# Reshaping a nanobody against the toxin RelE

The target, addiction module toxin RelE from Mycobacteriaceae: MTSQRRIIFEGEALTLYAVETKECVCEVEEWLDGLDDIAFAGFEARFAHLCTIGHLRATGQWRFLDEAVFEIKVHAGPGYRLYMLRDGKDFTATHGRKRPDDSKVKREIKKAVKIFGQHKRGEL

The starting nanobody, numbered sequentially along its chain: QVQLQESGGGLVQPGGSLRLSCAASGDVRSIDFAGWYRQSPGKQRELVATIDTDGIAFHVYSVKGRFTISRENAKNAWYLQMNSLKPEDTGVYYCHAALFDGGDSWGQGTQVTVSS

This is the structural model for those sequences.
Amino acid sequence: MTSQRRIIFEGEALTLYAVETKECVCEVEEWLDGLDDIAFAGFEARFAHLCTIGHLRATGQWRFLDEAVFEIKVHAGPGYRLYMLRDGKDFTATHGRKRPDDSKVKREIKKAVKIFGQHKRGEL
Amino acid sequence: QVQLQESGGGLVQPGGSLRLSCAASGDVRSIDFAGWYRQSPGKQRELVATIDTDGIAFHVYSVKGRFTISRENAKNAWYLQMNSLKPEDTGVYYCHAALFDGGDSWGQGTQVTVSS
């Protein structure tokens, strides 16, 4: 049983989803909506390109971390990261936050894996 | 550093057409992909269209069939042809470049007003 998920961006190559809770809350979408104008547009740019082409070319825009977890990077303001997992041909986003210190990236990977696992088990 | 300059905005009646131009200068080889965004009062800046170096484009649903993004590599420029304009297309239009280093560059914006 899998929890619901919401379409964040749909393109020719793939779709980016985000997890939803049982109450139909998409915390990723709420987080994105709370960003300042430039940061929000930066994420939209990367979503459009990723979903249309199937990847981002520049490691400054995204990177693979570990355990199927990727981060999308936006450098506006303090810097932001959106964490997601490969999900078949698609991606499913789990959470976003301000840029963490390098020492905390492992925590973000664990959080993404936990949320995605809860999603797959219908436990959000 | 990349600088972007928009032109071509203005006042037009519903059903009319405009063509926006974006000229890039500076380190133009650092541009990975480009686009057009728009912002209405009280809203966040939202995507209109993107185009990569190979000319592969994306248009948001609300403009598909009416707007066409294009690029001219030799001039380091890209364009937004806007046809069948509606009042809801009113806003400030910004050109955008995503850079290989992960940064973004934005123009200052050009006003498009669709009104009777």

Every structure and binding outcome here is predicted rather than measured.

## Design 1

The nanobody's Asp32 (CDR1) forms a salt bridge with RelE's Arg57 and a hydrogen bond with its Gln61. Ile56 and Phe58 (CDR2) rest on target Ile53, Phe9 and Thr52, while Gly103 (CDR3) grazes Arg46 and His75. What should we expect from p.Asp32Glu, p.Ile56Tyr, p.Phe58Tyr and p.Gly103Arg?

Probably weaker binding, so the starting nanobody remains the current lead. Glu32 loses the salt bridge and the Gln61 bond, perhaps because it is too long.

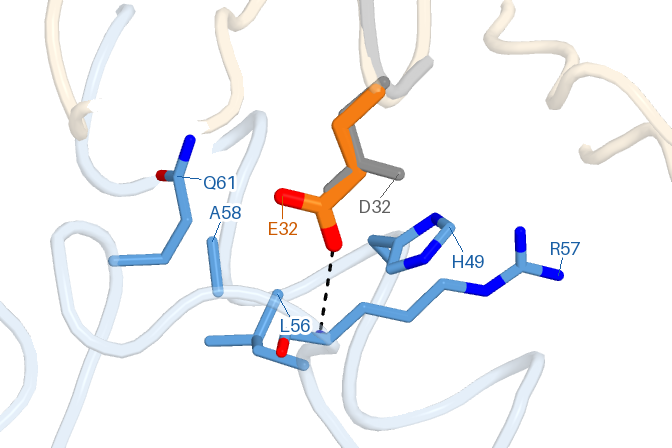
p.Asp32Glu near target Arg57 and Gln61, with the old side chain gray, the new orange and the target blue. The close-ups each come from a single predicted structure, whose polar contacts are dashed; the text follows the consensus of the predictions, so the two can differ.

## Design 2

Phe58 lies against RelE's Phe9 and Thr52, and Phe100 (CDR3) brushes its Arg57, Ala58 and Gly60. Which way do p.Phe58Tyr and p.Phe100Tyr shift affinity?

Likely neither way, and the lead stays. Tyr58 adds target Ala48 and Tyr100 remains peripheral, so both hydroxyls seem tolerated.

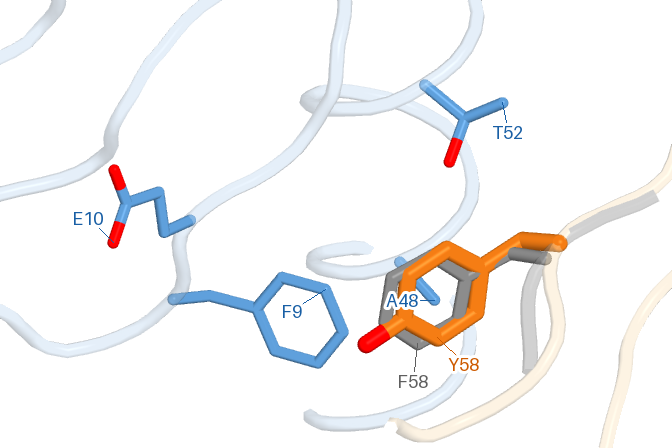
p.Phe58Tyr beside target Phe9, Ala48 and Thr52.

## Design 3

Asp52 (CDR2) skims RelE's His49 and Ile53, and Ala98 (CDR3) its Gln61. How does a design with p.Asp52Tyr and p.Ala98Asn compare with the current lead?

It is predicted to fall far short. Tyr52 hydrogen-bonds to target His49 and Asn98 to Gln61, so the contacts don't explain the loss. Crowding is one possibility.

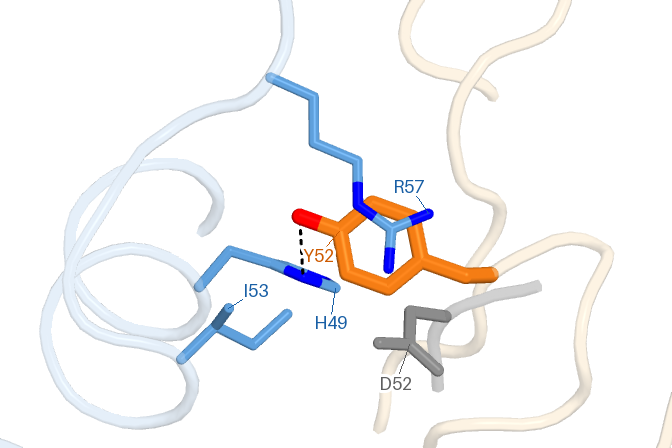
p.Asp52Tyr near target His49, Ile53 and Arg57.

## Design 4

Asp32 pairs with RelE's Arg57, and Phe58 covers its Phe9 and Thr52. What is the predicted effect of p.Asp32Ser and p.Phe58Ala?

Negative. Ser32 keeps target Gln61 but loses Arg57, and Ala58 no longer reaches Phe9. The missing charge, the missing ring or both could be responsible.

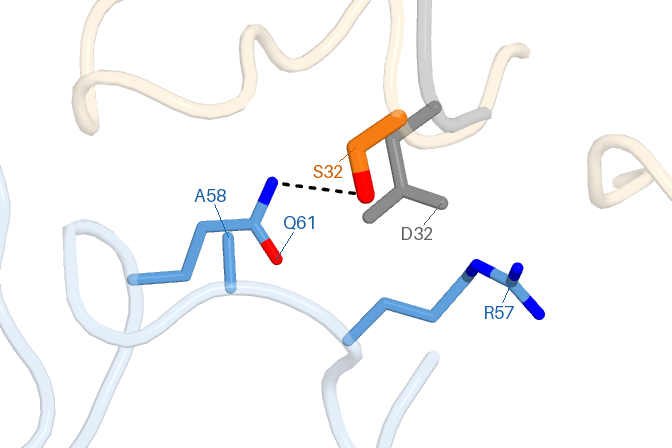
p.Asp32Ser near target Arg57 and Gln61.

## Design 5

Asp32 and Asp104 (CDR3) form salt bridges with RelE's Arg57 and Arg46, respectively. Ile56 touches target Ile53, and Ala98 grazes Gln61. After p.Asp32Glu, p.Ile56Tyr, p.Ala98Phe and p.Asp104Glu, is binding more or less avid?

Much less, by prediction. No reliable bound arrangement emerges, so there are no contacts to interpret.

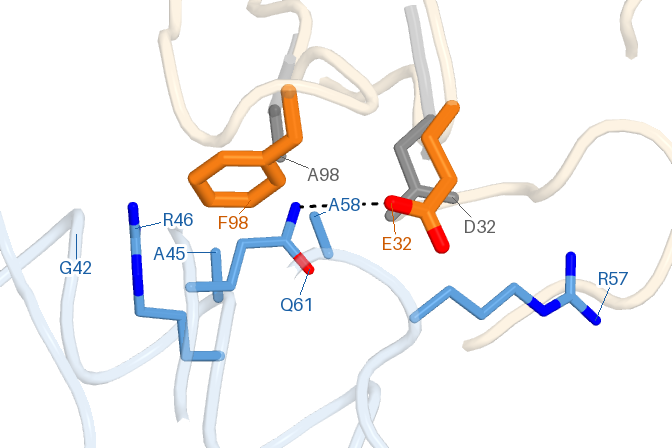
p.Asp32Glu and p.Ala98Phe with target Arg46, Arg57 and Gln61.

## Design 6

In CDR2, Thr53 hydrogen-bonds to RelE's Arg57, and Ala57 brushes its Thr52. Do p.Thr53His and p.Ala57Gly weaken binding?

No, predicted binding looks unaffected, and the lead stands. His53 gives up the hydrogen bond, suggesting that it contributes little.

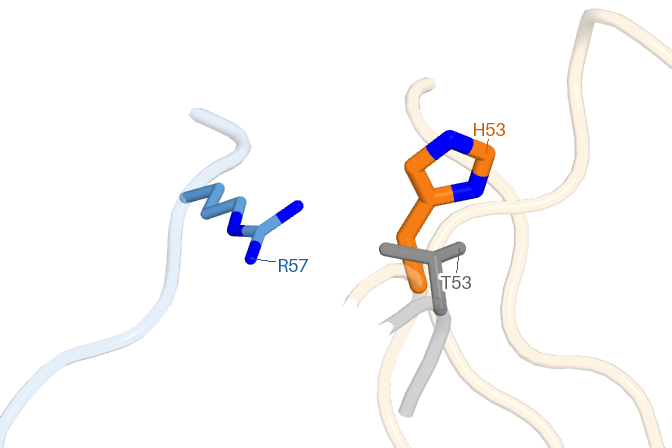
p.Thr53His beside target Arg57.

## Design 7

Next to Asp32 and its salt bridge, Phe33 sits on RelE's Ala45 and His49. What is the expected outcome of p.Asp32Asn and p.Phe33Trp?

Probably diminished binding. Trp33 spreads onto target Arg46, Leu56 and Gln61, but neutral Asn32 loses Arg57, and the nanobody's Tyr37 stops packing against target Ala45. Either the lost charge or the larger ring may be costly.

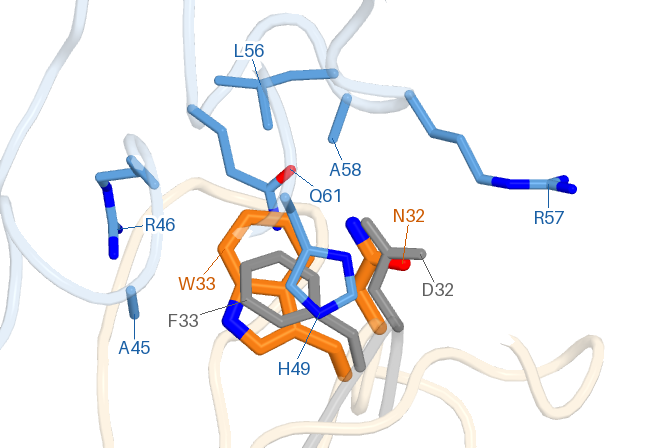
p.Phe33Trp and p.Asp32Asn near target Ala45, His49 and Arg57.

## Design 8

In CDR3, Asp101 skims RelE's Gly60 and His75, and Gly102's backbone hydrogen-bonds to its Arg46. Where do p.Asp101Ser and p.Gly102Asn move affinity?

It likely stays put, as does the lead. Ser101 has no lasting contact, and Asn102 trades the backbone bond for packing on target His75, which may compensate.

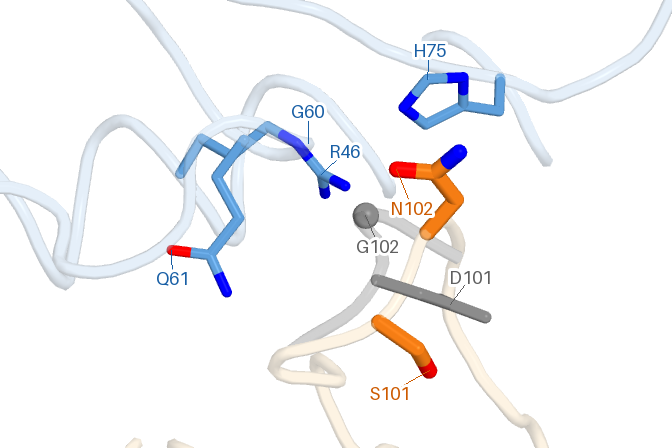
p.Gly102Asn and p.Asp101Ser near target Arg46 and His75.

## Design 9

Asp54 (CDR2) has no stable partner, and Ile56 leans on RelE's Ile53. How do p.Asp54Asn and p.Ile56Lys fare against the current lead?

They are predicted to outperform it, and both carry forward. Lys56 keeps target Ile53, adds Thr52 and forms a salt bridge with Glu12. Lysine's greasy stem and charged tip plausibly suit this spot, though Asn54, still without a partner, may help by removing a negative charge.

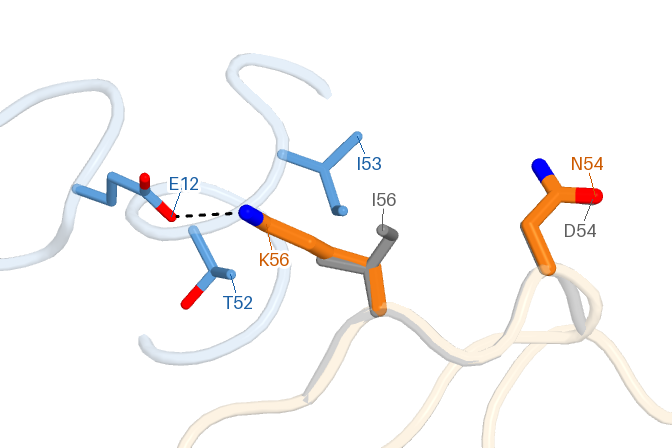
p.Ile56Lys and p.Asp54Asn near target Glu12, Thr52 and Ile53.

## Design 10

Phe33 now touches RelE's Ala45, His49 and Leu56. Phe58 lies on target Phe9, Asp101 grazes Gly60, and Gly102 bonds to Arg46. What is the predicted effect of p.Phe33Asn, p.Phe58Tyr, p.Asp101Glu and p.Gly102Arg?

Negative. Asn33 keeps only target His49, and Arg102 drops the backbone bond. Tyr58 preserves its packing, making the missing ring at 33 a likelier cause.

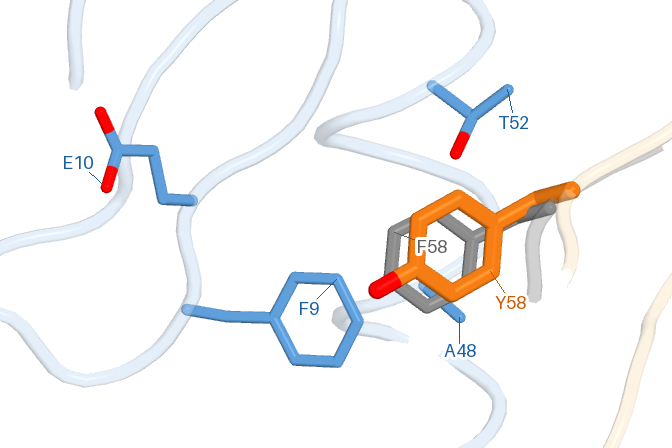
p.Phe58Tyr beside target Phe9 and Thr52.

## Design 11

The same four residues start with the same contacts. With p.Phe33Leu, p.Phe58His, p.Asp101Arg and p.Gly102Arg, does the nanobody bind more or less avidly?

Far less, the prediction suggests. Leu33 retains only target His49, while His58 still meets Phe9 and Thr52. Two new arginines may also be unwelcome near RelE's positive Arg46.

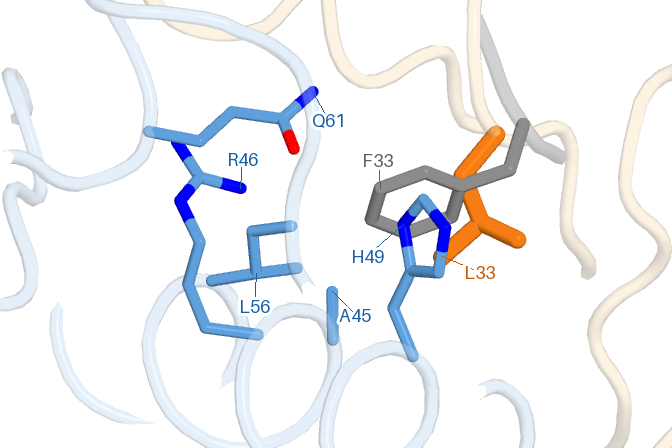
p.Phe33Leu near target Ala45, His49 and Leu56.

## Design 12

Asp52 sits at the edge of RelE's His49 and Ile53, and Phe58 against its Phe9 and Thr52. Do p.Asp52Ala and p.Phe58Tyr weaken binding?

No, they are predicted to strengthen it, and both join the lead. Ala52 nestles against target Ile53, and Tyr58 keeps the old contacts. Framework Arg45 gains a salt bridge with target Asp37 as Gln39 lets go of it. Since Tyr58 brought no gain in design 2, the small, nonpolar Ala52 is the likelier contributor.

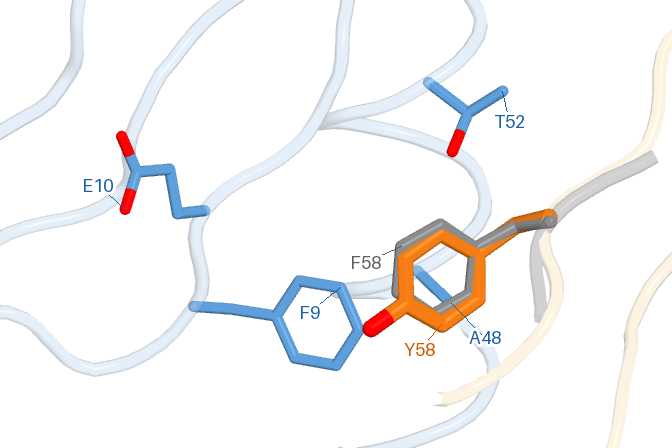
p.Phe58Tyr with target Phe9, Ala48 and Thr52.

## Design 13

Ala34 (CDR1) has no steady partner. Thr50 (CDR2) brushes RelE's Ala48, Ala57 its Thr52, and Gly103 its Arg46 and His75. What should we expect from p.Ala34Met, p.Thr50Leu, p.Ala57Thr and p.Gly103Arg?

Probably improved binding, and all four enter the lead. Leu50 packs against target Ala45 and His49, while the other three make little or no contact. Extra hydrophobic coverage of this helix is a plausible reason, though no design isolates it.

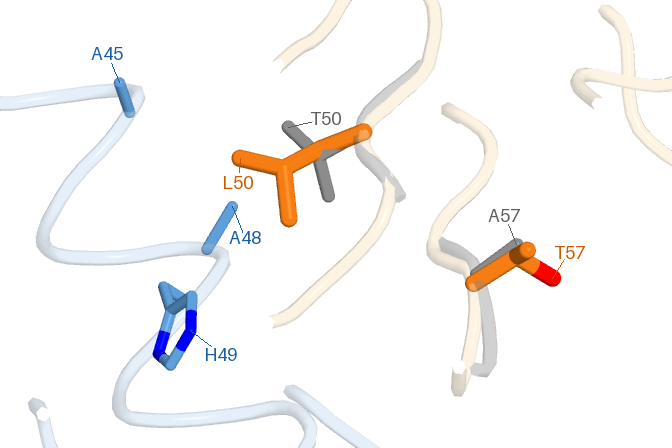
p.Thr50Leu and p.Ala57Thr with target Ala45, Ala48 and His49.

## Design 14

Phe33 now spans RelE's Ala45, Arg46, His49, Leu56 and Gln61. His96 (CDR3) grazes target Ala45, while Gly102 and Asp104 hold Arg46. Which way do p.Phe33Asn, p.His96Phe, p.Gly102Val and p.Asp104Glu shift affinity?

Likely sharply downward. The complex cannot be modelled with confidence, so the cause is unclear, though three of the changes hit residues that touched target Arg46.

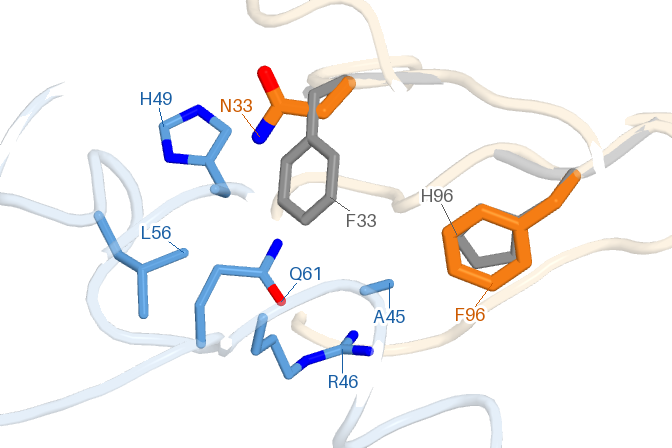
p.Phe33Asn and p.His96Phe laid onto the earlier design's pose, near target Ala45, Arg46 and His49.

## Design 15

Asp32 engages RelE's Arg57 and Gln61, and Thr57 skims its Thr52. How does a design with p.Asp32Glu and p.Thr57Val compare with the current lead?

It falls short in predicted affinity. Glu32 hydrogen-bonds to target Gln61 and nearby backbone but loses the salt bridge. Val57 stays peripheral, so aspartate's shorter reach probably matters.

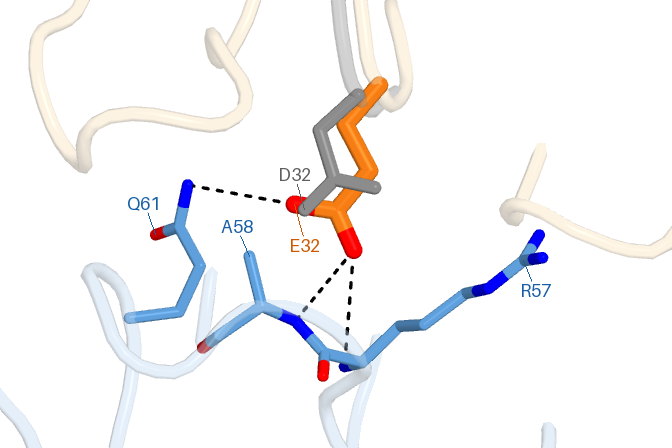
p.Asp32Glu near target Arg57, Ala58 and Gln61.

## Design 16

Phe33 covers the patch around RelE's His49. The backbones of Leu99 (CDR3) and Gly102 bond to target Gln61 and Arg46, and Asp101 grazes Gly60. What is the predicted effect of p.Phe33Asp, p.Leu99Phe, p.Asp101Glu and p.Gly102Gln?

Strongly negative. Phe99 keeps its bond and Glu101 gains one to target Thr59, but Gln102 loses Arg46 and Asp33 touches only His49. A small, charged side chain probably cannot replace the ring.

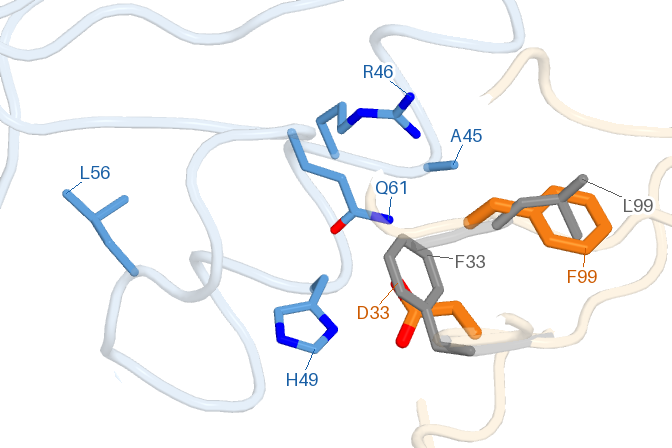
p.Phe33Asp and p.Leu99Phe near target His49, Leu56 and Gln61.

## Design 17

Phe33 has the same broad footprint, and Asp101 brushes RelE's Gly60 and His75. After p.Phe33Leu and p.Asp101Glu, is binding more or less avid?

Much less, by prediction. Glu101 stays peripheral, while Leu33 keeps only target Ala45 and His49, and the nanobody's Leu50 slips off both. Hydrophobicity alone seems insufficient at 33.

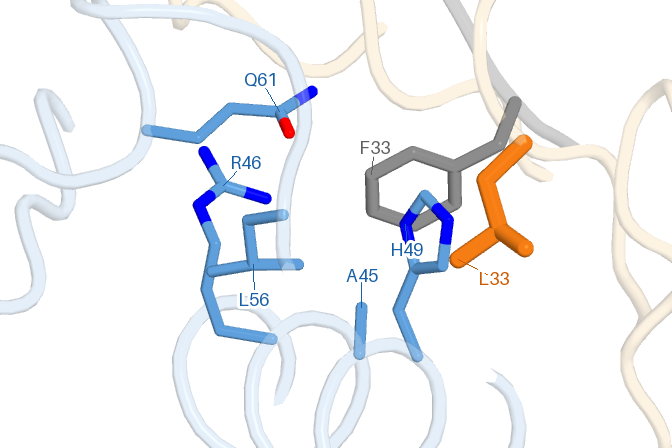
p.Phe33Leu near target Ala45, Arg46, His49, Leu56 and Gln61.

## What RelE wants from a binder

Design 13 is the best overall, combining the changes from designs 9, 12 and 13. It has a confidently modelled interface and is predicted to bind far better than the start.

Its sequence: QVQLQESGGGLVQPGGSLRLSCAASGDVRSIDFMGWYRQSPGKQRELVALIATNGKTYHVYSVKGRFTISRENAKNAWYLQMNSLKPEDTGVYYCHAALFDGRDSWGQGTQVTVSS

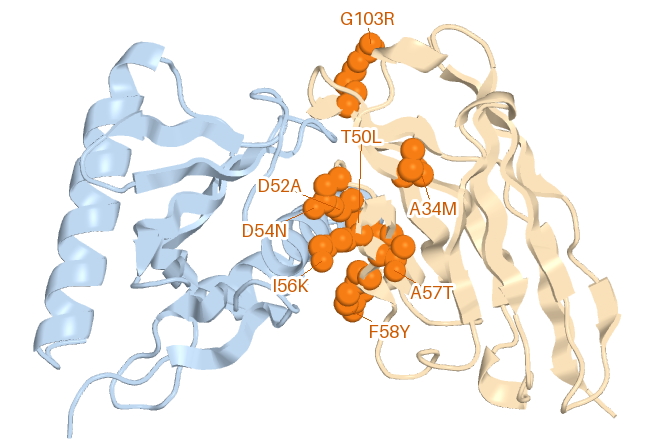
The final complex, with RelE pale blue, the nanobody pale orange and side chains that differ from the start as orange spheres.

The predictions favor a short acid at nanobody position 32, paired with target Arg57, and phenylalanine at 33, covering the patch around His49. Every design replacing either fares worse, though always alongside other changes.

In CDR2, they favor hydrophobic Leu50 and small Ala52 against target Ala45, His49 and Ile53, and phenylalanine or tyrosine at 58 against Phe9. Lys56 keeps its packing on target Ile53, although its Glu12 salt bridge is absent from the final model.

Elsewhere, the favored design keeps Asp104 paired with target Arg46 and Leu99's backbone bonded to Gln61. Framework Tyr37, Arg45, Leu47 and Trp106 line the target helix from Asp37 to Ala45.

More tentatively, the predictions argue against bulk at 52, larger residues at 98 and glutamate at 104. Extra contacts alone do not ensure better predicted binding.